A minibinder for a Polynucleobacter helix-turn-helix protein

The target was a helix-turn-helix domain-containing protein from an unclassified Polynucleobacter.

Target sequence: MSKLPILGSLPKIQSFCEYSQSMDKEVSLKLSGLLFAINDHYINHLIRIYHLFEGDIECCIVLGEIAHYNARNVFSELTQERVMLSEFTSKFRGSNAHSISLSTGMPRETVRRKILKLEEMGYVEQDEKKQLRITHLPSIEFEDFSKESLELFMGLVKRLKKQDYL

Starting binder: MPDEELVELLLEIREELREAFSKLIEEVKEKAPEKGDDSPPPARFLEVQLRQIQRELDWFFFSVIQ

Computed backbone of the complex, before any changes:
């Protein structure tokens, strides 16, 4: 796994523990329980992704960032305007290697190589303005993976609500 | 479940989680021992986790729309 931007921004475990001890004990227990449940979910999710991409985690990170950039503005518009689903695909925003490199911390050249690999696999394409878009192929080929992912995610949401973390 | 109903559910969950995390992040910031420019460590960790959650939700949305 190459450089991850979240590792540079994450607080050290010792600092988190020290701060938690200075807080109200009830709040500290809820915070720790919440973070453990979410971390448990995403460790498992990462393992599933690792196998899906045959160990090429960087490719998965790049694909996910392209999808995130494509959908970023659409979620805001859906939430605020209640726009019809059929109208939203034309509003997907493009992305590029530079933006992905900045957001992930991956070297720009590494990002370019992974984009080329994703294009060869048919998962990503460029439009006329050289902006990257996710194709329809991942939703087809990852259908079973995505269904399982959604089930696991909904299970996490249920767990968080039952334990009053939300 | 129809795609439109699923999209609506995912949007509701996305907003619910954003609101819940935002409230907790603000509570952690308000109770921080020192009021600095940087978010205190627990708040920064919550921010990272919310970002991870939103990315996963974006993938579900993209998969349904496609």
């Amino acid at each position: 796994m190459s450089k991850l931007p979240i590792l540079g921004s994450l607080p050290k475990i010792q600092s988190f523990c020290e701060y938690s001890q200075s807080m109200d004990k009830e709040v500290s227990l809820k915070l720790s329980g919440l973070l453990f449940a979410i971390n448990d979910h995403y460790i498992n999710h990462l393992i599933r992704i690792y196998h899906l991409f045959e160990g090429d985690i960087e490719c998965c990170i790049v694909l996910g960032e392209i999808a995130h950039y494509n959908a970023r503005n659409v979620f805001s518009e859906l939430t605020q305007e209640r726009v019809m689903l059929s109208e939203f695909t034309s509003k997907f925003r493009g992305s590029n290697a530079h933006s992905i490199s900045l957001s992930t911390g991956m070297p720009r050249e590494t990002v370019r190589r992974k984009i080329l690999k994703l294009e060869e696999m048919g998962y990503v394409e460029q439009d006329e303005k050289k902006q990257l878009r996710i194709t329809h192929l991942p939703s087809i080929e990852f259908e079973d993976f995505s269904k399982e992912s959604l089930e696991l995610f909904m299970g996490l949401v249920k767990r968080l609500k039952k334990q009053d973390y939300l | 479940m129809p795609d439109e109903e699923l999209v609506e559910l995912l949007l509701e969950i996305r907003e619910e989680l954003r609101e819940a995390f935002s409230k907790l992040i603000e509570e952690v910031k308000e109770k921080a021992p020192e009021k600095g420019d940087d978010s205190p460590p627990p708040a920064r960790f919550l921010e990272v986790q919310l970002r991870q959650i939103q990315r996963e939700l974006d993938w579900f949305f993209f998969s349904v729309i496609q």

Every structure and outcome described here was predicted by computation, and none came from an assay.

The first trial changed the binder's Ala32 to Gly, Gln49 to Asn and Ser63 to Trp. Ala32 had touched the target's Tyr19, Gln49 its Leu35 and Ile38, and Ser63, faintly, its Ser139 and Ser146. Together the replacements were predicted to stabilize the complex, and the variant became the parent sequence. Gly32 lost its contact and Asn49 kept only Ile38, but Trp63 spread across the target's Ser139, Glu143, Ser146, Lys147 and Leu150, hydrogen bonding to Glu143. The indole plausibly covered surface that serine could not reach.

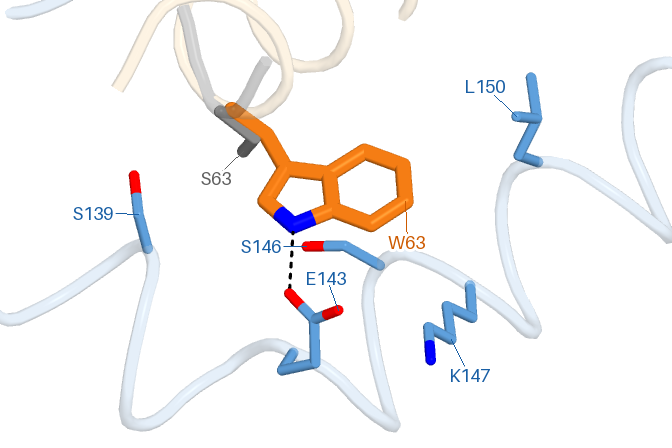
Ser63 to Trp beside the target's Glu143, Lys147 and Leu150, with the old side chain gray, the new one orange and target residues blue. Here and below, any dashes link polar atoms that lie close in one sampled model; some don't hold up in repeat predictions, and the text doesn't count them.

The second trial changed Asn49 to Leu, Asp58 to His and Trp63 to Gln. In the target, Asn49 had touched Ile38, Asp58 had met Phe75 and hydrogen bonded to His68, and Trp63 had covered the patch around Glu143. Predicted binding was weaker. Leu49 regained Leu35, but His58 traded His68 for Arg72, and Gln63 reached only the serines. Losing the broad ring probably contributed.

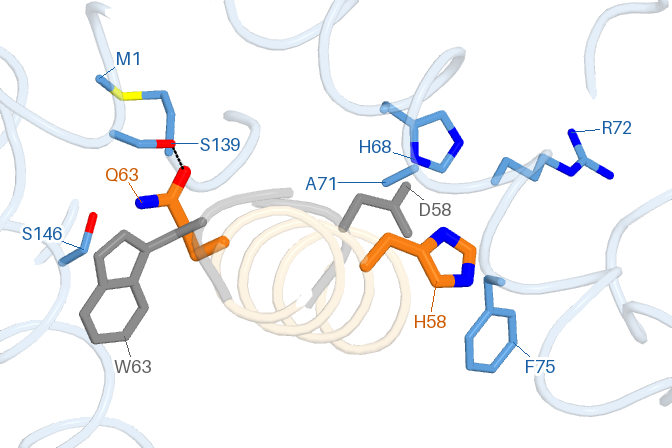
Trp63 to Gln and Asp58 to His, with the target's Ser139, Ser146, His68, Arg72 and Phe75.

Next came Val7 to Pro, Ala20 to Thr, Lys31 to His and Phe62 to Ile, at positions touching, respectively, the target's Leu85, Leu166, Asp24 and Val27 (lightly), and Ile134. The variant scored far below the parent sequence and could not be placed reliably. Proline, lacking a backbone hydrogen to donate, may have disrupted the binder's first helix.

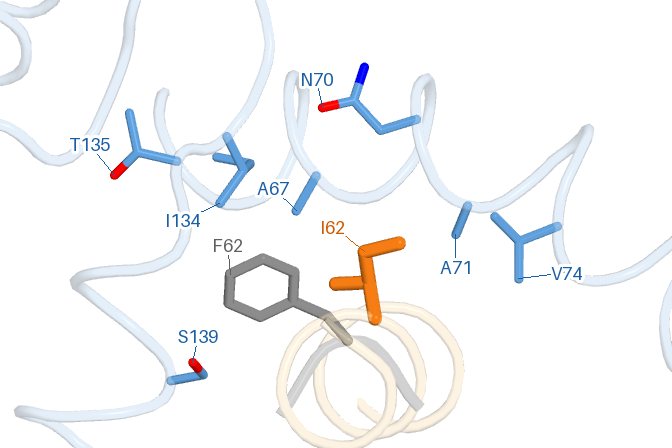
Phe62 to Ile near the target's Ala71 and Ile134.

The fourth trial combined Ala20 to Val, Ile53 to Val and Asp58 to Met. Their target partners had been Leu166 for Ala20, Tyr42 and Phe153 for Ile53, and His68 and Phe75 for Asp58. Predicted binding was essentially unchanged, so the parent sequence stayed. All those neighbours remained, although methionine gave up the hydrogen bond to His68, suggesting that nonpolar contact could substitute.

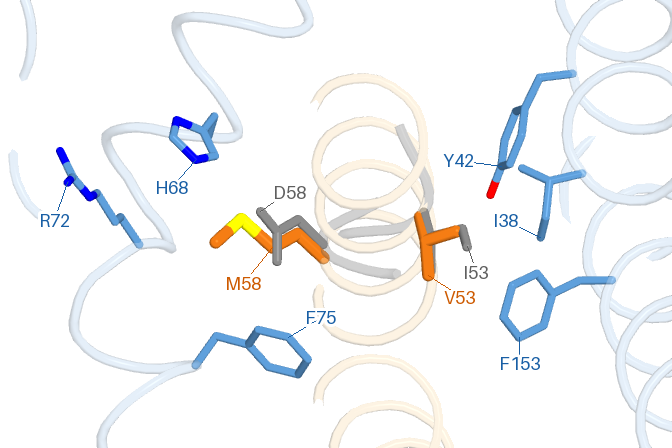
Asp58 to Met and Ile53 to Val, with the target's His68, Phe75, Tyr42 and Phe153.

The fifth trial changed Glu4 to Asp, Arg14 to Met, Asp58 to Leu and Ile65 to Phe. Glu4 had grazed the target's Leu85, Arg14 and Asp58 had shared its Phe75, and Ile65 had met Phe88, Thr89 and Phe92. The variant scored level with the parent sequence. Asp4 and Met14 made no lasting contact, while Leu58 found His68, Ala71 and Phe92, and Phe65 moved to Val74 and Leu78. Gains and losses may have cancelled.

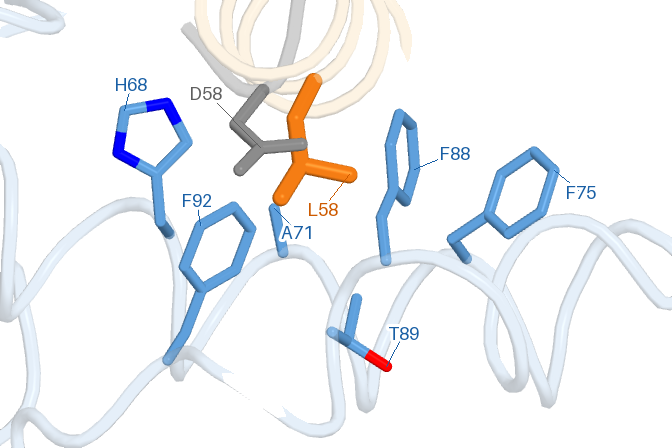
Asp58 to Leu among the target's His68, Ala71 and Phe92.

Glu4 to Ile, Leu6 to Val and Glu56 to Asp followed. Glu4 had brushed the target's Leu85, Leu6 had touched Leu150, and Glu56 had hydrogen bonded to His41 and Tyr42 beside Phe153. The set was predicted to destabilize the complex. Ile4 and Val6 had no stable partners, and Asp56 retained only Tyr42. Aspartate kept the charge but was apparently too short to reach His41 as well.

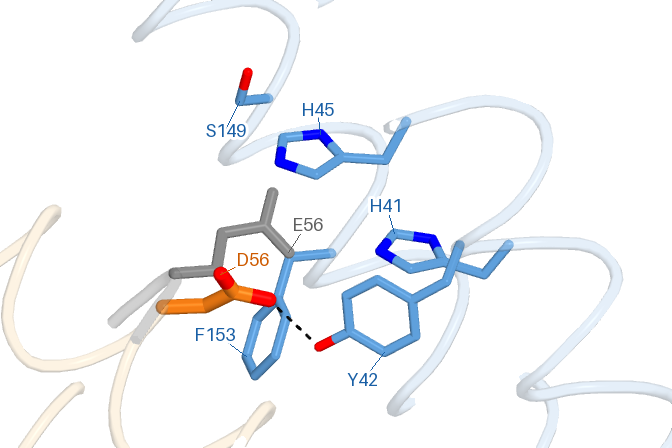
Glu56 to Asp facing the target's His41, Tyr42 and Phe153.

The seventh trial changed Arg14 to His, Glu27 to Asp, Phe60 to Leu and Phe62 to Leu. In the target, Arg14 had touched Phe75, Glu27 Val27, Phe60 the group of Ser149, Leu150 and Phe153, and Phe62 Ile134. Predicted binding hardly moved. His14 and Leu60 kept their partners, Asp27 lost contact, and Leu62 shifted to Ala67 and Ala71. Neither phenylalanine site seemed to require a ring.

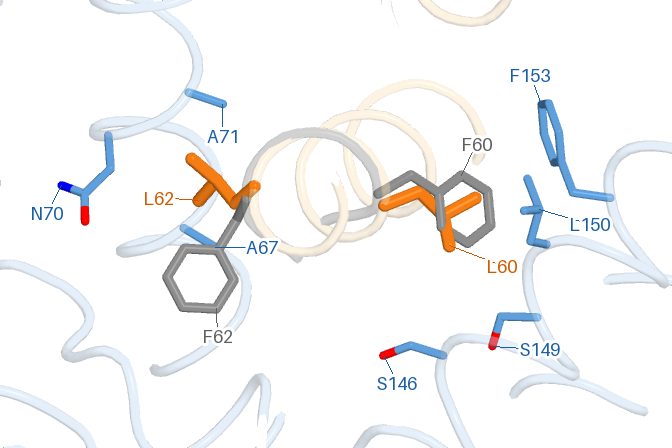
Phe62 to Leu and Phe60 to Leu, with the target's Ala67, Ala71, Leu150 and Phe153.

The eighth trial made Glu4 to Asp, Ile53 to Met and Leu57 to Phe. Glu4 had skimmed the target's Leu85, while Ile53 and Leu57 both met its Phe153, Ile53 also touching Tyr42. The variant scored below the parent sequence. Met53 and Phe57 kept the same partners, so the contacts offered little explanation; crowding was one possibility.

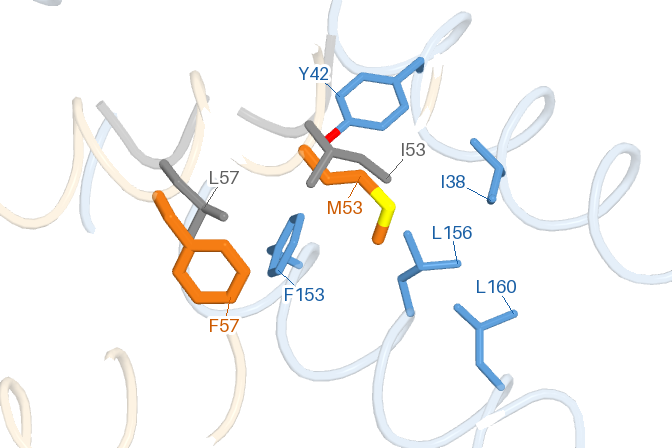
Ile53 to Met and Leu57 to Phe near the target's Tyr42 and Phe153.

Then came Val28 to Phe, Arg51 to Gln, Asp58 to Val and Ile65 to Phe. Val28 and Arg51 had grazed the target's Leu31 and Ser103, Asp58 had bonded to His68, and Ile65 had lain by Phe88. Predicted binding was much weaker. Phe28 gained contacts around Met23, but Gln51 and Phe65 had none that persisted, and Val58 only brushed Ala71. Valine perhaps lacked the reach of methionine or leucine.

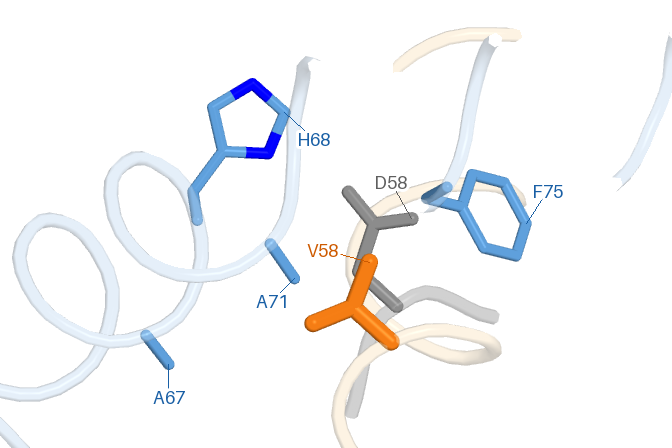
Asp58 to Val near the target's His68, Ala71 and Phe75.

The tenth trial changed Phe21 to Tyr, Arg55 to Ala, Glu56 to Ala and Phe62 to Asn. The phenylalanines had touched the target's Ile38 and Ile134, Arg55 had formed a salt bridge with its Glu65, and Glu56 had bonded to His41 and Tyr42. The variant scored far lower, with no dependable binding arrangement. Removing polar anchors while making nonpolar sites more polar was a likely cause.

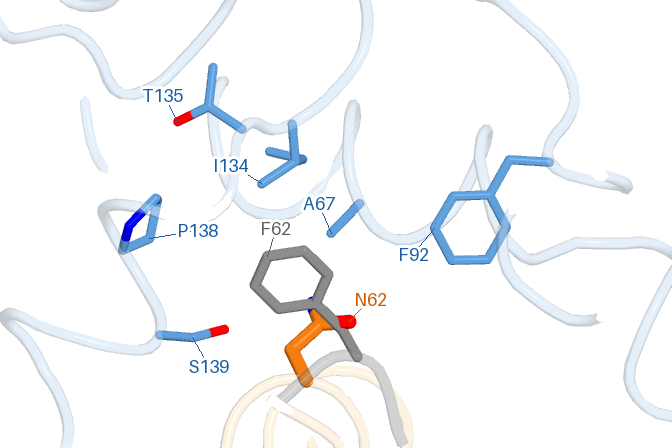
Phe62 to Asn, laid onto the earlier design's pose, near the target's Phe92 and Ile134.

The next replacements were Leu9 to Ile, Glu27 to Asp, Asn49 to Gly and Ile53 to Val, whose target partners had been, in order, Met154, Val27, Ile38, and Tyr42 with Phe153. Predicted binding stayed about the same. Asp27 and Val53 held their contacts, while those of Ile9 and Gly49 faded, suggesting that positions 9 and 49 contributed little.

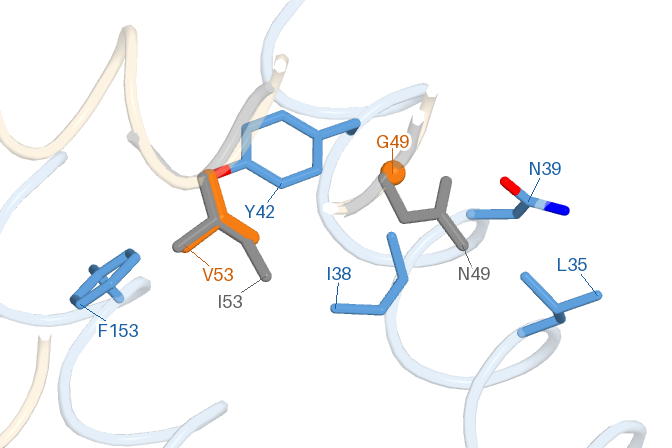
Ile53 to Val and Asn49 to Gly, with the target's Ile38, Tyr42 and Phe153.

The twelfth trial changed Lys31 to Trp, Ile53 to Trp, Phe61 to Met and Ile65 to Pro. Lys31 had grazed the target's Asp24, Ile53 had met Tyr42 and Phe153, Phe61 Phe75, and Ile65 the patch around Phe88. These were predicted to destabilize the complex severely, and no trustworthy structure emerged. Bulk at 53 or the helical proline could have been responsible.

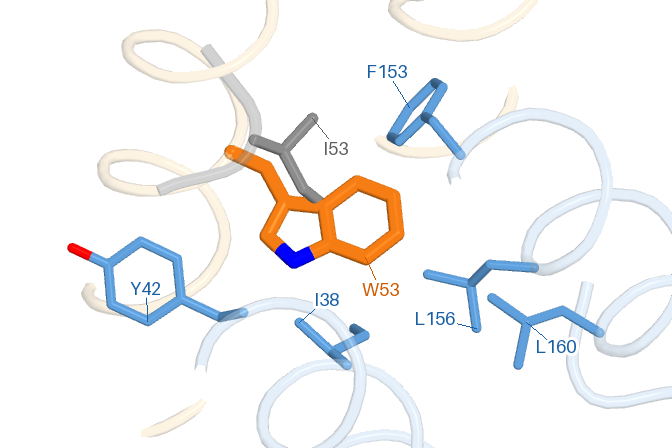
Ile53 to Trp near the target's Tyr42 and Phe153.

Leu10 to Ile, Glu27 to Asp and Trp63 to His came next. Leu10 had brushed the target's Leu150, Glu27 had touched its Val27, and Trp63 had stretched from Ser139 to Leu150. The variant scored below the parent sequence. Ile10 and Asp27 made only faint contacts, and His63 kept just a backbone hydrogen bond to Ser139. Like glutamine, histidine seemed too small for this patch.

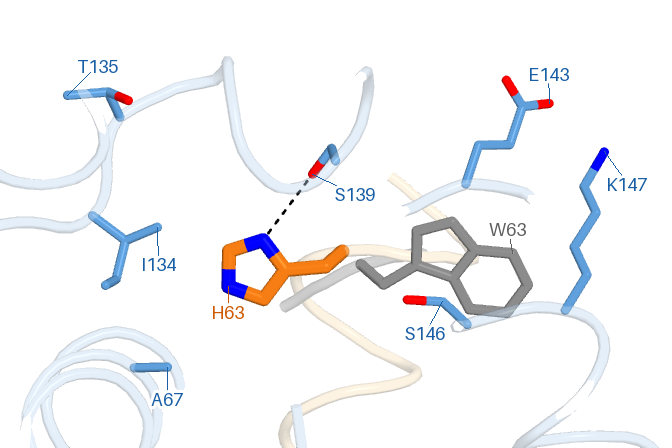
Trp63 to His beside the target's Ser139, Glu143 and Lys147.

The fourteenth trial changed Asn49 to Ile, Ile53 to Leu, Glu56 to Ser and Phe60 to Met, a stripe of the binder's second helix facing the target's Ile38, His41, Tyr42, Ser149, Leu150 and Phe153. Predicted binding was far weaker, and the binder shifted. Ile49 only grazed Ile38, Leu53 kept its partners, Ser56 lost His41 and Phe153, and Met60 lost Leu150. Shortening residue 56 may again have mattered.

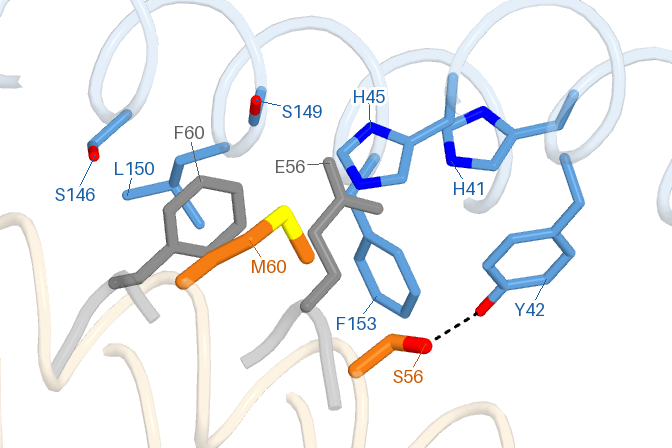
Glu56 to Ser and Phe60 to Met, with the target's His41, Tyr42, Leu150 and Phe153.

The fifteenth trial made Ile13 to Leu, Phe45 to Ile, Ile53 to Asn and Phe60 to Trp. Ile13 had touched the target's Met154, Phe45 its Leu35, and Ile53 and Phe60 its Phe153. The variant scored far below the parent sequence and had no credible placement. A polar amide and a larger ring may both have suited the Phe153 surface poorly.

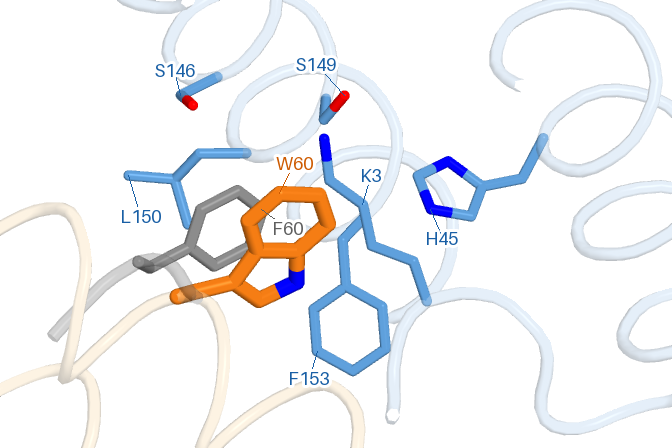
Phe60 to Trp near the target's Ser149, Leu150 and Phe153.

Then followed Ile53 to Tyr, Phe61 to Arg, Phe62 to Tyr and Ile65 to Leu, at positions that had met the target's Tyr42 and Phe153, Phe75, Ile134, and the Phe88 patch, respectively. Predicted binding was much weaker, and the binder's position was uncertain. Burying a charge and hydroxyl groups against largely nonpolar surfaces was probably costly.

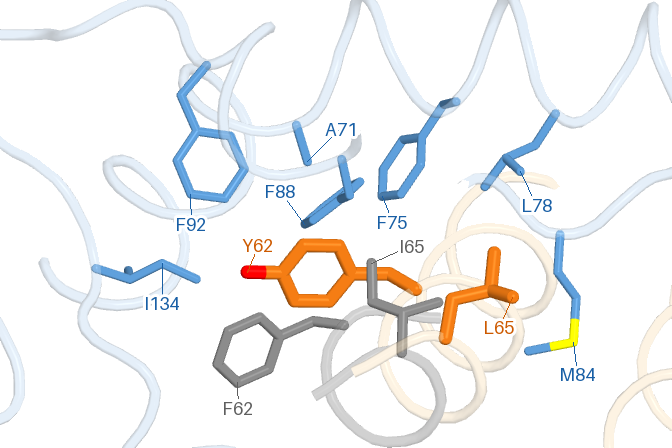
Phe62 to Tyr and Ile65 to Leu, with the target's Phe88, Phe92 and Ile134.

The seventeenth trial changed Leu11 to Val, Arg14 to Met, Leu46 to Pro and Asn49 to Pro. Leu11 had brushed the target's Leu78 and Thr79, Arg14 had met Phe75, Leu46 Leu31 and Leu35, and Asn49 Ile38. The set was predicted to destabilize the complex greatly. The binder moved: Val11 reached Phe75 and Thr79 and Pro49 reached Leu35, but Met14 and Pro46 lost contact. The prolines likely distorted the second helix.

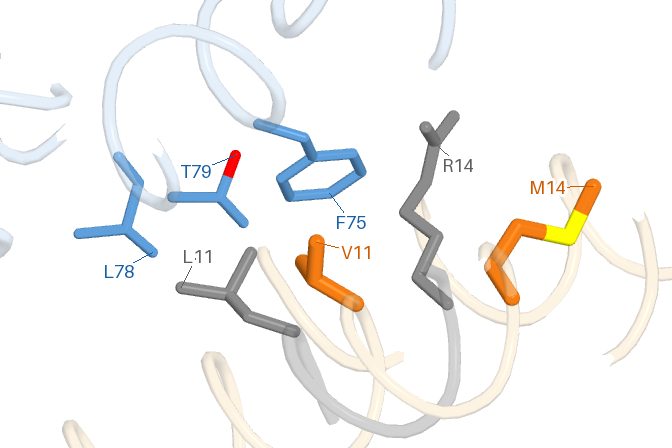
Leu11 to Val and Arg14 to Met near the target's Phe75, Leu78 and Thr79.

The eighteenth trial combined Lys35 to Tyr, Gln54 to Asp, Asp58 to Met and Phe60 to Leu. Lys35 and Gln54 had lacked regular partners, Asp58 had met the target's His68 and Phe75, and Phe60 its Ser149, Leu150 and Phe153. Predicted binding was stronger, and this became the parent sequence. Tyr35, in the binder's loop, reached the target's Tyr19, Asp54 touched Phe75, Met58 spanned His68, Arg72 and Phe75, and Leu60 kept Leu150. Met58 and Leu60 had each appeared in neutral trials, so the new contacts at 35 and 54, or the combination, may have made the difference.

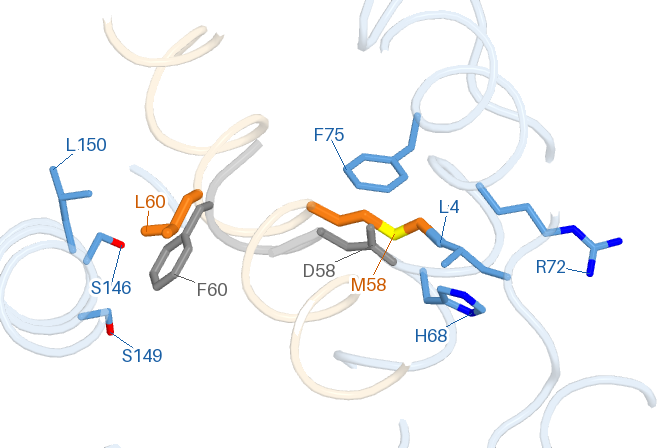
Asp58 to Met and Phe60 to Leu, with the target's His68, Arg72, Phe75 and Leu150.

The nineteenth trial changed Leu17 to Phe, Ile53 to Val and Phe62 to Leu. Leu17 had touched the target's Leu166, Ile53 its Tyr42 and Phe153, and Phe62 its Thr89, Phe92, Ile134 and Ser139. The variant scored on a par with the parent sequence, which was retained. Phe17 added Phe153, Val157 and Leu160, Val53 kept its partners, and Leu62 met Phe88, Phe92 and Ile134. Contacts lost by the binder's Leu10 and Phe45 perhaps offset the gains.

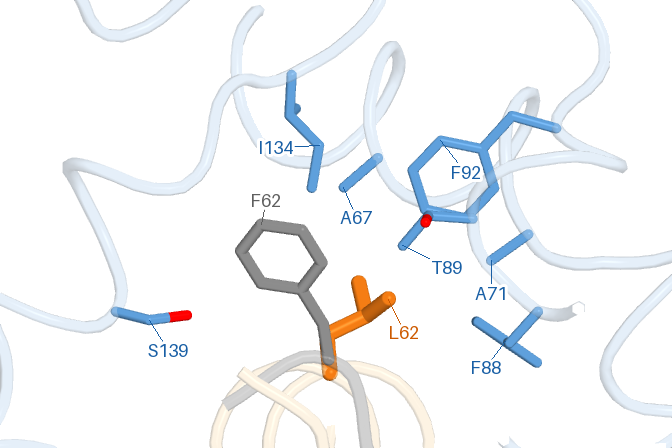
Phe62 to Leu among the target's Phe88, Phe92 and Ile134.

The best design came from the eighteenth trial and scored far above the starting binder, with a confidently modelled interface. It carried Gly32, Tyr35, Asn49, Asp54, Met58, Leu60 and Trp63.

Final binder: MPDEELVELLLEIREELREAFSKLIEEVKEKGPEYGDDSPPPARFLEVNLRQIDRELMWLFFWVIQ

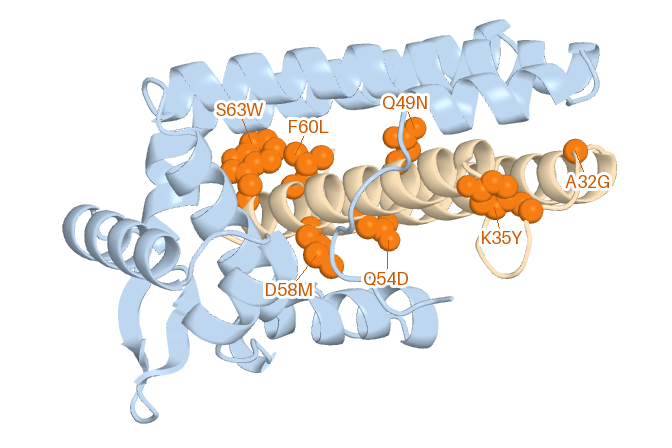
The whole final complex, with the target pale blue, the binder pale orange and side chains that differ from the start as orange spheres.

The predictions favored an intact, largely nonpolar second helix, supported by first-helix residues such as Leu6, Ile13 and Leu17, with Phe45 and Leu46 covering the target's Leu35. At binder position 53 they favored a compact, branched isoleucine or valine against the target's Tyr42 and Phe153. Position 56 was best served by glutamate, long enough to bond to the target's His41 and Tyr42, and position 63 by the broad tryptophan ring. Methionine suited 58, leucine or phenylalanine suited 60 and 62, and the best design kept Phe61 against the target's Phe75, Arg55 paired with its Glu65, and Tyr35 against its Tyr19.

The predictions disfavored helical prolines, shorter side chains at 56 or 63, bulky or polar ones at 53, and polar ones at 61 or 62. Because replacements were always tested in groups, each of these preferences remained an inference.